Designing a minibinder for a mechanosensitive ion channel domain protein

The starting design is a helical minibinder of 82 residues, set against a mechanosensitive ion channel domain-containing protein from Thiobacillus sp. Nothing here is assayed: all structures and all effects on binding are a model's predictions.

Target sequence: MNRRLDIEVGVAYGSDPAQVVALLKRVIAATPDVAQHPEPTVLFLRLGASSLDFSVRACTHDFSNWANVRSDLMTRIYAALNEAGIEIPFPQQDLHLRSVSEQAAAMLATPRPTADES

Starting design: MNEYLKEQFEKLSPKTQEQLKELIRLMKEGKKEEAIELFKKMLEENPDEEAKEIIVNVLLAANEDGGDYSEVIRKGLEHVRR

The binder's fourth helix lies across the target's strand residues Leu43 to Leu47 and a helix bearing Pro17, Ala18, Val21 and Lys25. Its fifth helix reaches the target's loop around Tyr13 and Gly14. Each step makes substitutions in the binder and is compared with the working design, the best one so far.

Q: Do glutamate in place of Lys21 and histidine in place of Asn63 leave binding intact?

A: Yes, and they are predicted to improve it. In helix 4, Asn63 only grazes the target's Ala18, whereas the broader histidine ring rests against it. Binder position 21, in helix 2, makes no lasting target contact either way. The added packing is a plausible cause, though the substitutions are not tested separately. Both enter the working design.

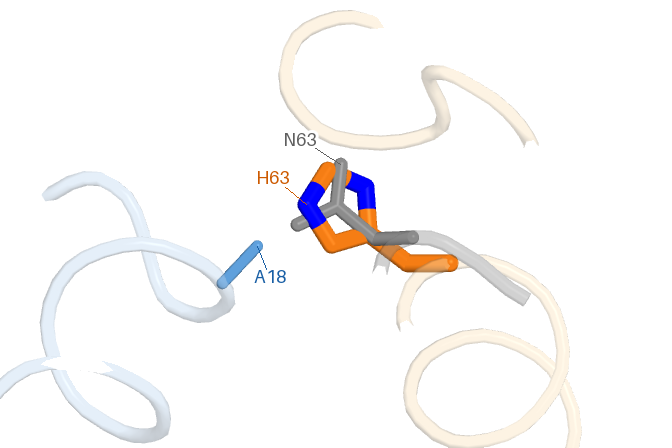
Histidine in place of Asn63 beside the target's Ala18, with the old side chain gray, the new one orange and target residues blue. Only one of the repeated predictions is pictured each time, with dashes for its possible hydrogen bonds; the description keeps to bonds found in a majority of the models.

Q: Does tyrosine in place of Glu64 help or hurt?

A: It hurts badly in the prediction. Glu64, in helix 4, forms a salt bridge with the target's Lys25, and with tyrosine the binder finds no reliable placement. Losing the charge pair probably contributes, so glutamate stays.

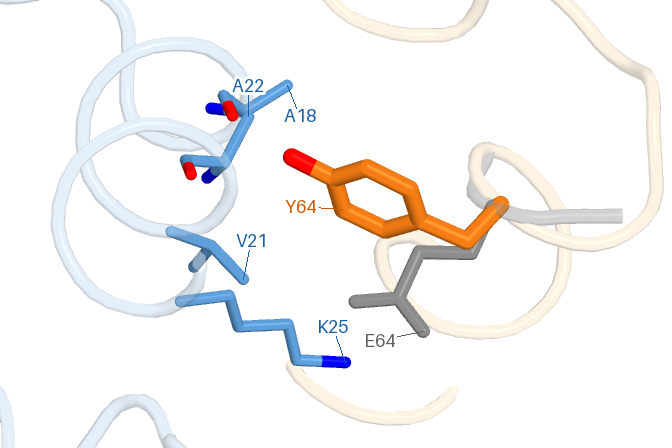
Tyrosine in place of Glu64, laid onto the earlier pose near the target's Ala18, Val21, Ala22 and Lys25.

Q: What does leucine in place of Asn57 do to affinity for the target?

A: It sharply reduces predicted affinity. Asn57, in helix 4, lies against the target's Leu43 and Phe44 and hydrogen-bonds to the Phe44 backbone. Leucine cannot make that bond and only brushes Phe44. New contacts from the binder's Glu53 do not compensate, which suggests that this strand needs a polar partner here. Asparagine stays.

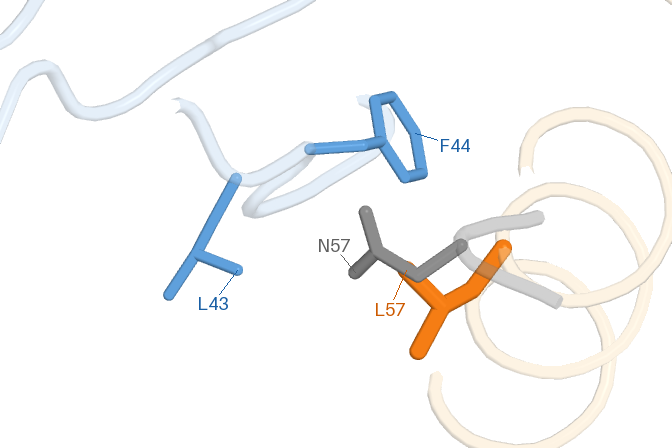
Leucine in place of Asn57, with the target's Leu43 and Phe44.

Q: Do glutamine in place of Lys6 and methionine in place of Lys52 leave binding intact?

A: Yes, and modelled binding improves. Lys52, in helix 4, has little contact with the target's Leu47 in the working design, while methionine settles against both Leu47 and Phe44. A flexible, uncharged chain likely suits this greasy patch, even as helix 5 sheds a few contacts. Position 6, in helix 1, has no stable contact, but its share cannot be separated. Both are carried forward.

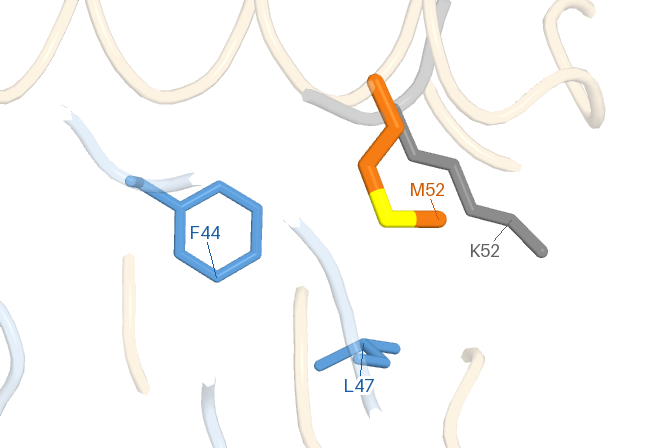
Methionine in place of Lys52, with the target's Phe44 and Leu47.

Q: Do threonine in place of Glu49 and proline in place of Glu64 help or hurt?

A: They are expected to hurt greatly. Glu49, in helix 4, loses its light touch on the target's Leu45 and Arg46, and position 64 loses its salt bridge to Lys25. Proline also tends to disrupt helices, making it the likelier culprit. Neither is kept.

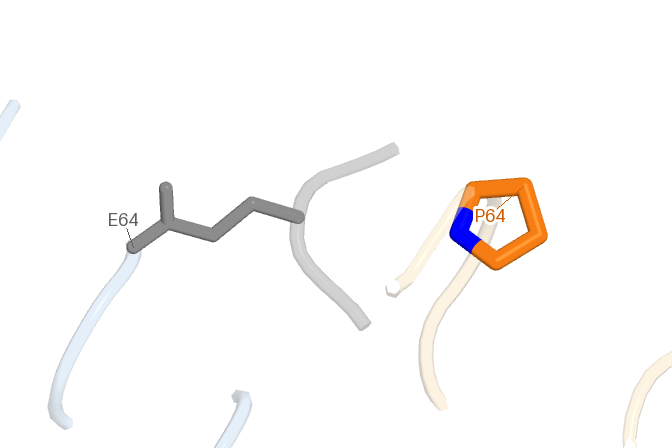
Proline in place of Glu64, with the old binder laid onto the new pose and no target residue near enough to draw.

Q: What does alanine in place of Glu53 do to affinity?

A: It raises computed affinity. Glu53, in helix 4, leans on the target's Leu45, while alanine touches both Leu45 and Phe44. A small, helix-favoring residue may fit closer to this nonpolar surface without burying a charge. Ala53 joins the working design.

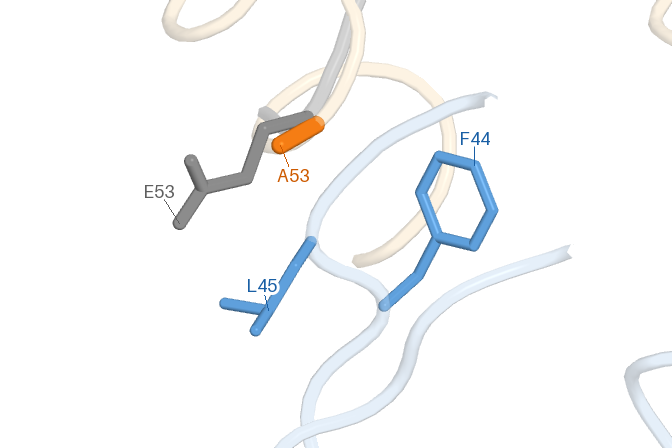
Alanine in place of Glu53, with the target's Phe44 and Leu45.

Q: Do alanine in place of Glu18 and glutamine in place of Arg74 leave binding intact?

A: Yes, predicted binding is essentially untouched. Binder position 18, in helix 2, has no persistent target contact. In helix 5, glutamine keeps arginine's contact with the target's Asp16 and adds a hydrogen bond to the Gly14 backbone, for no evident net gain. Neither is adopted.

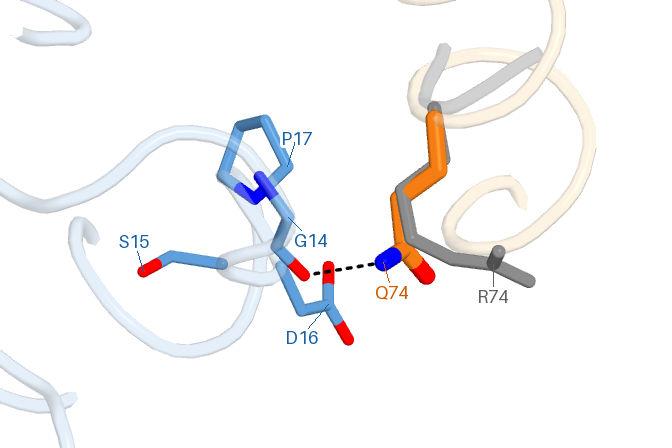
Glutamine in place of Arg74, with the target's Gly14, Ser15, Asp16 and Pro17.

Q: Does arginine in place of Leu60 help or hurt?

A: It hurts modelled binding severely. Leu60, in helix 4, nestles against the target's Pro17, Ala18 and Val21. With arginine, no dependable pose emerges, presumably because a long, charged chain fits poorly among these nonpolar residues. Leucine stays.

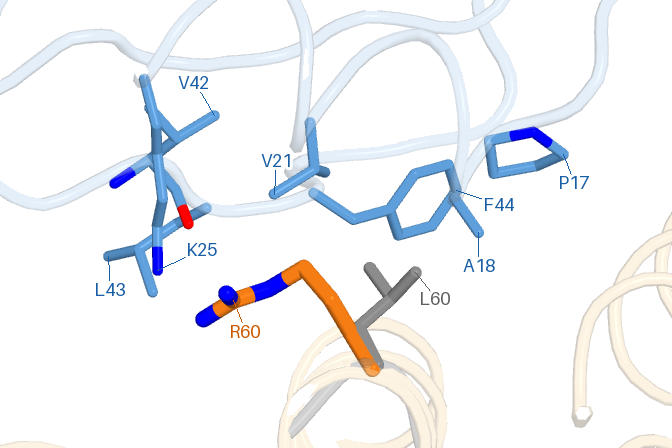
Arginine in place of Leu60, laid onto the earlier pose near the target's Pro17, Ala18, Val21 and Phe44.

Q: What do methionine in place of Ile73 and arginine in place of Val80 do to affinity?

A: They leave predicted affinity about the same. Both sit in helix 5. Methionine extends isoleucine's contact with the target's Pro17 to Ala18, and arginine lies against Leu47, which valine scarcely reaches. The binder's Leu77 meanwhile trades the target's Phe44 for its Leu52, so gains and losses may cancel. The working design is unchanged.

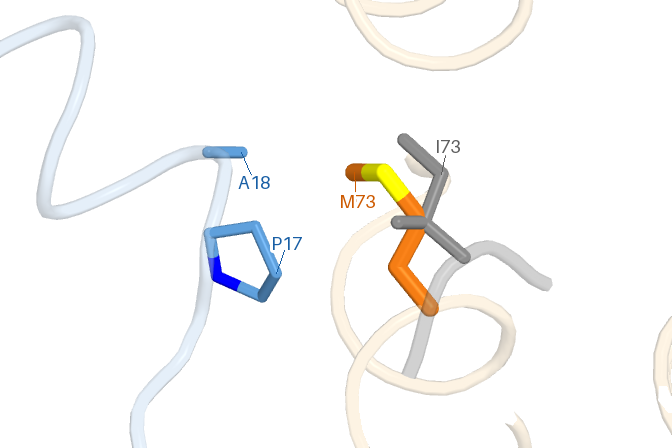
Methionine in place of Ile73, with the target's Pro17 and Ala18.

Q: Does tryptophan in place of Val56 leave binding intact?

A: No, it is predicted to impair binding. Both side chains meet the target's Phe44 from helix 4, but tryptophan's bulk seems to displace its neighbors. Despite some new contacts in helix 5, the binder's Leu60 loses Val21, Leu77 loses Phe44, and Ser70 loses its hydrogen bond to the target's Asp16. Valine stays.

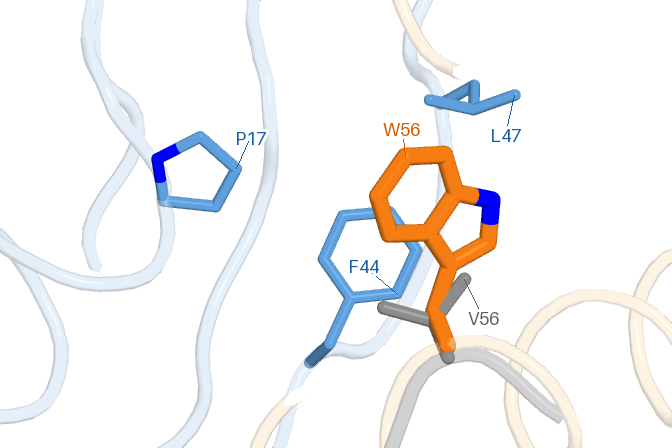
Tryptophan in place of Val56, with the target's Pro17, Phe44 and Leu47.

Q: Do phenylalanine in place of Tyr4 and alanine in place of Leu60 help or hurt?

A: They hurt heavily in the model. Phenylalanine preserves tyrosine's contact from helix 1 to the target's Leu43, but alanine loses hold of Pro17, Ala18 and Val21. That uncovered patch is the more probable cause. Both are dropped.

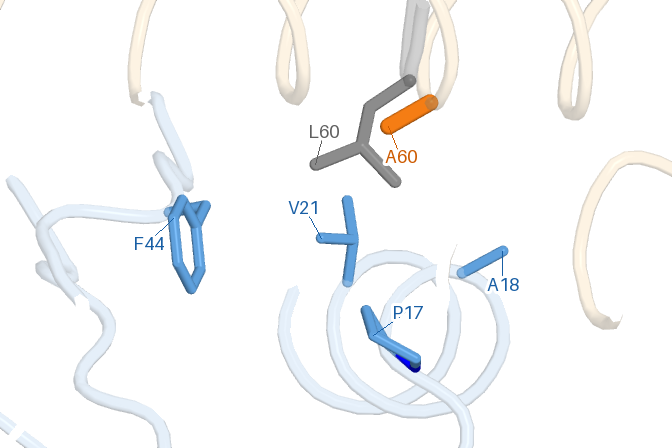
Alanine in place of Leu60, with the target's Pro17, Ala18, Val21 and Phe44.

Q: What do threonine in place of Leu60 and tyrosine in place of Arg74 do to affinity?

A: They greatly reduce expected affinity. Threonine, shorter and more polar than leucine, retains only the target's Val21, while position 74 moves from Asp16 to Gly14. Either may contribute, though the result fits a need for fuller nonpolar coverage at position 60. Neither is kept.

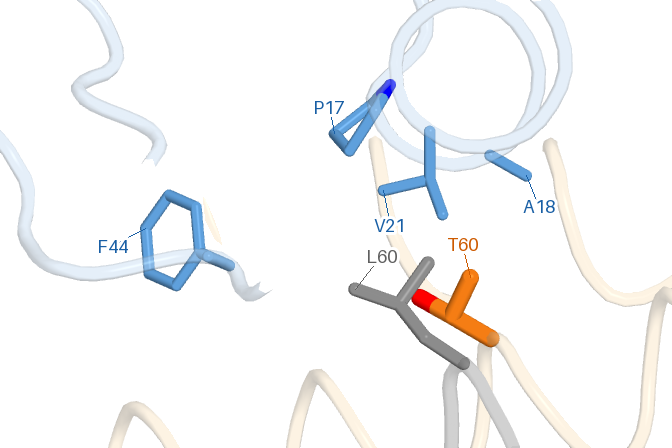
Threonine in place of Leu60, with the target's Pro17, Ala18, Val21 and Phe44.

Q: Does tyrosine in place of Met52 leave binding intact?

A: No, computed binding weakens. Tyrosine contacts the target's Leu47 as methionine does, but the binder's Ala53 comes away from Leu45. The rigid ring may keep helix 4 from seating closely. Methionine stays.

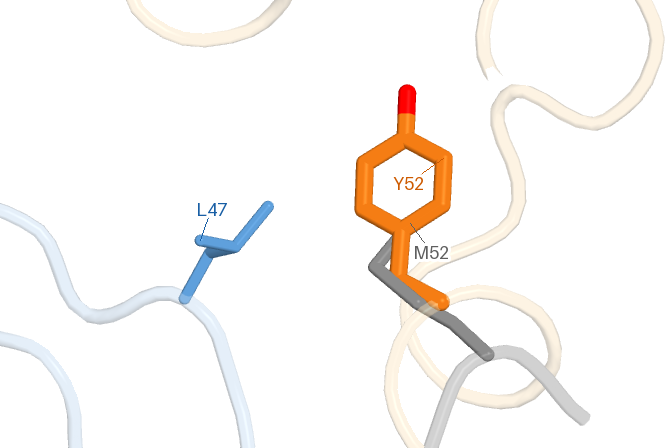
Tyrosine in place of Met52, with the target's Leu47.

Q: Do valine in place of Tyr4 and tryptophan in place of Arg81 help or hurt?

A: They hurt predicted binding. Valine gives up the contact with the target's Leu43. In helix 5, tryptophan keeps arginine's contact with Tyr13 and adds Gly14. The missing ring at position 4 could explain the decline, but neither substitution is isolated. Both are set aside.

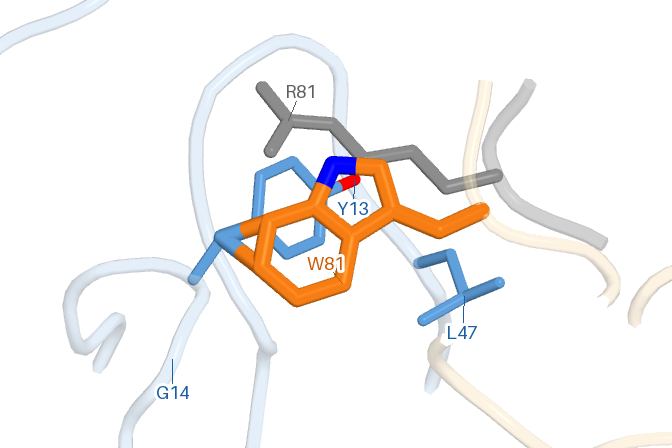
Tryptophan in place of Arg81, with the target's Tyr13, Gly14 and Leu47.

Q: What do lysine in place of Glu49 and tyrosine in place of Met52 do to affinity?

A: They lower modelled affinity. In the working design, Glu49 forms a salt bridge with the target's Arg46, and lysine, sharing arginine's charge, makes no lasting contact. Tyr52 still meets Leu47. Since that tyrosine is unfavorable alone, the cost of lysine is uncertain. Neither is carried forward.

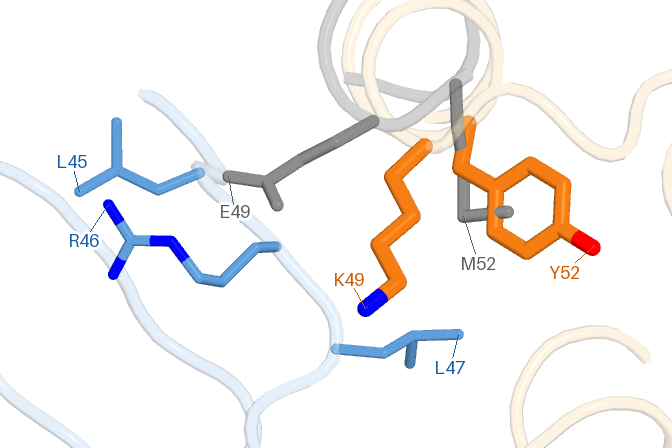
Lysine in place of Glu49 and tyrosine in place of Met52, with the target's Leu45, Arg46 and Leu47.

Q: Do aspartate in place of Glu49 and phenylalanine in place of Leu60 leave binding intact?

A: No, they are predicted to impair it severely. The shorter aspartate touches the target's Arg46 but loses the salt bridge. Phenylalanine keeps leucine's partners and also reaches the target's Phe54, so contacts alone hardly explain so large a drop. The ring may be too bulky for the site. Both are dropped.

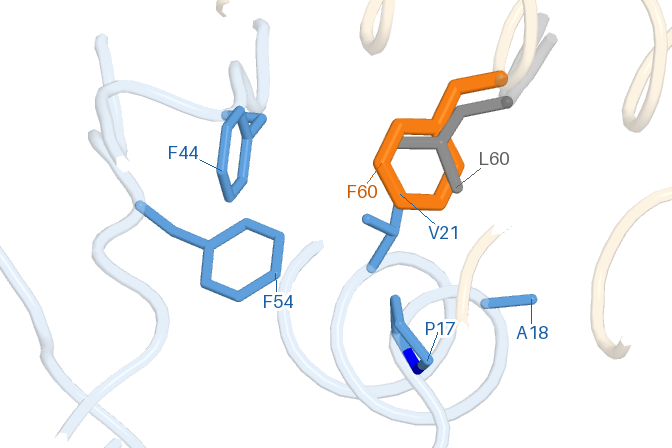
Phenylalanine in place of Leu60, with the target's Pro17, Ala18, Val21, Phe44 and Phe54.

The best design overall carries Gln6, Glu21, Met52, Ala53 and His63. It is predicted to bind far better than the starting design, with a confidently modelled interface.

Final design: MNEYLQEQFEKLSPKTQEQLEELIRLMKEGKKEEAIELFKKMLEENPDEEAMAIIVNVLLAAHEDGGDYSEVIRKGLEHVRR

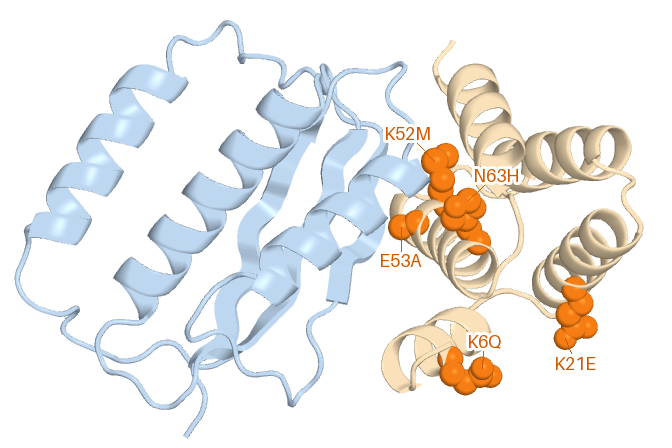
The final complex, with the target pale blue, the binder pale orange and side chains that differ from the start as orange spheres.

For this target, the predictions favor an interface carried by the binder's helix 4. They favor leucine at 60 against the target's Pro17, Ala18 and Val21, asparagine at 57 to bond with the Phe44 backbone, and glutamate at 64 to pair with Lys25. Along the target's strand, they favor flexible methionine at 52, small alanine at 53 and compact valine at 56. With less direct evidence, they also favor Glu49 facing the target's Arg46, His63 on Ala18 and an aromatic ring at 4 on Leu43. Helix 5 adds support and appears more tolerant at 73, 74 and 80.

The predictions discourage large rings at 52 and 56, a nonpolar replacement at 57, and giving up the negative charge at 64. At 60, every design with a smaller, bulkier or charged residue fares much worse, although only arginine is tried alone.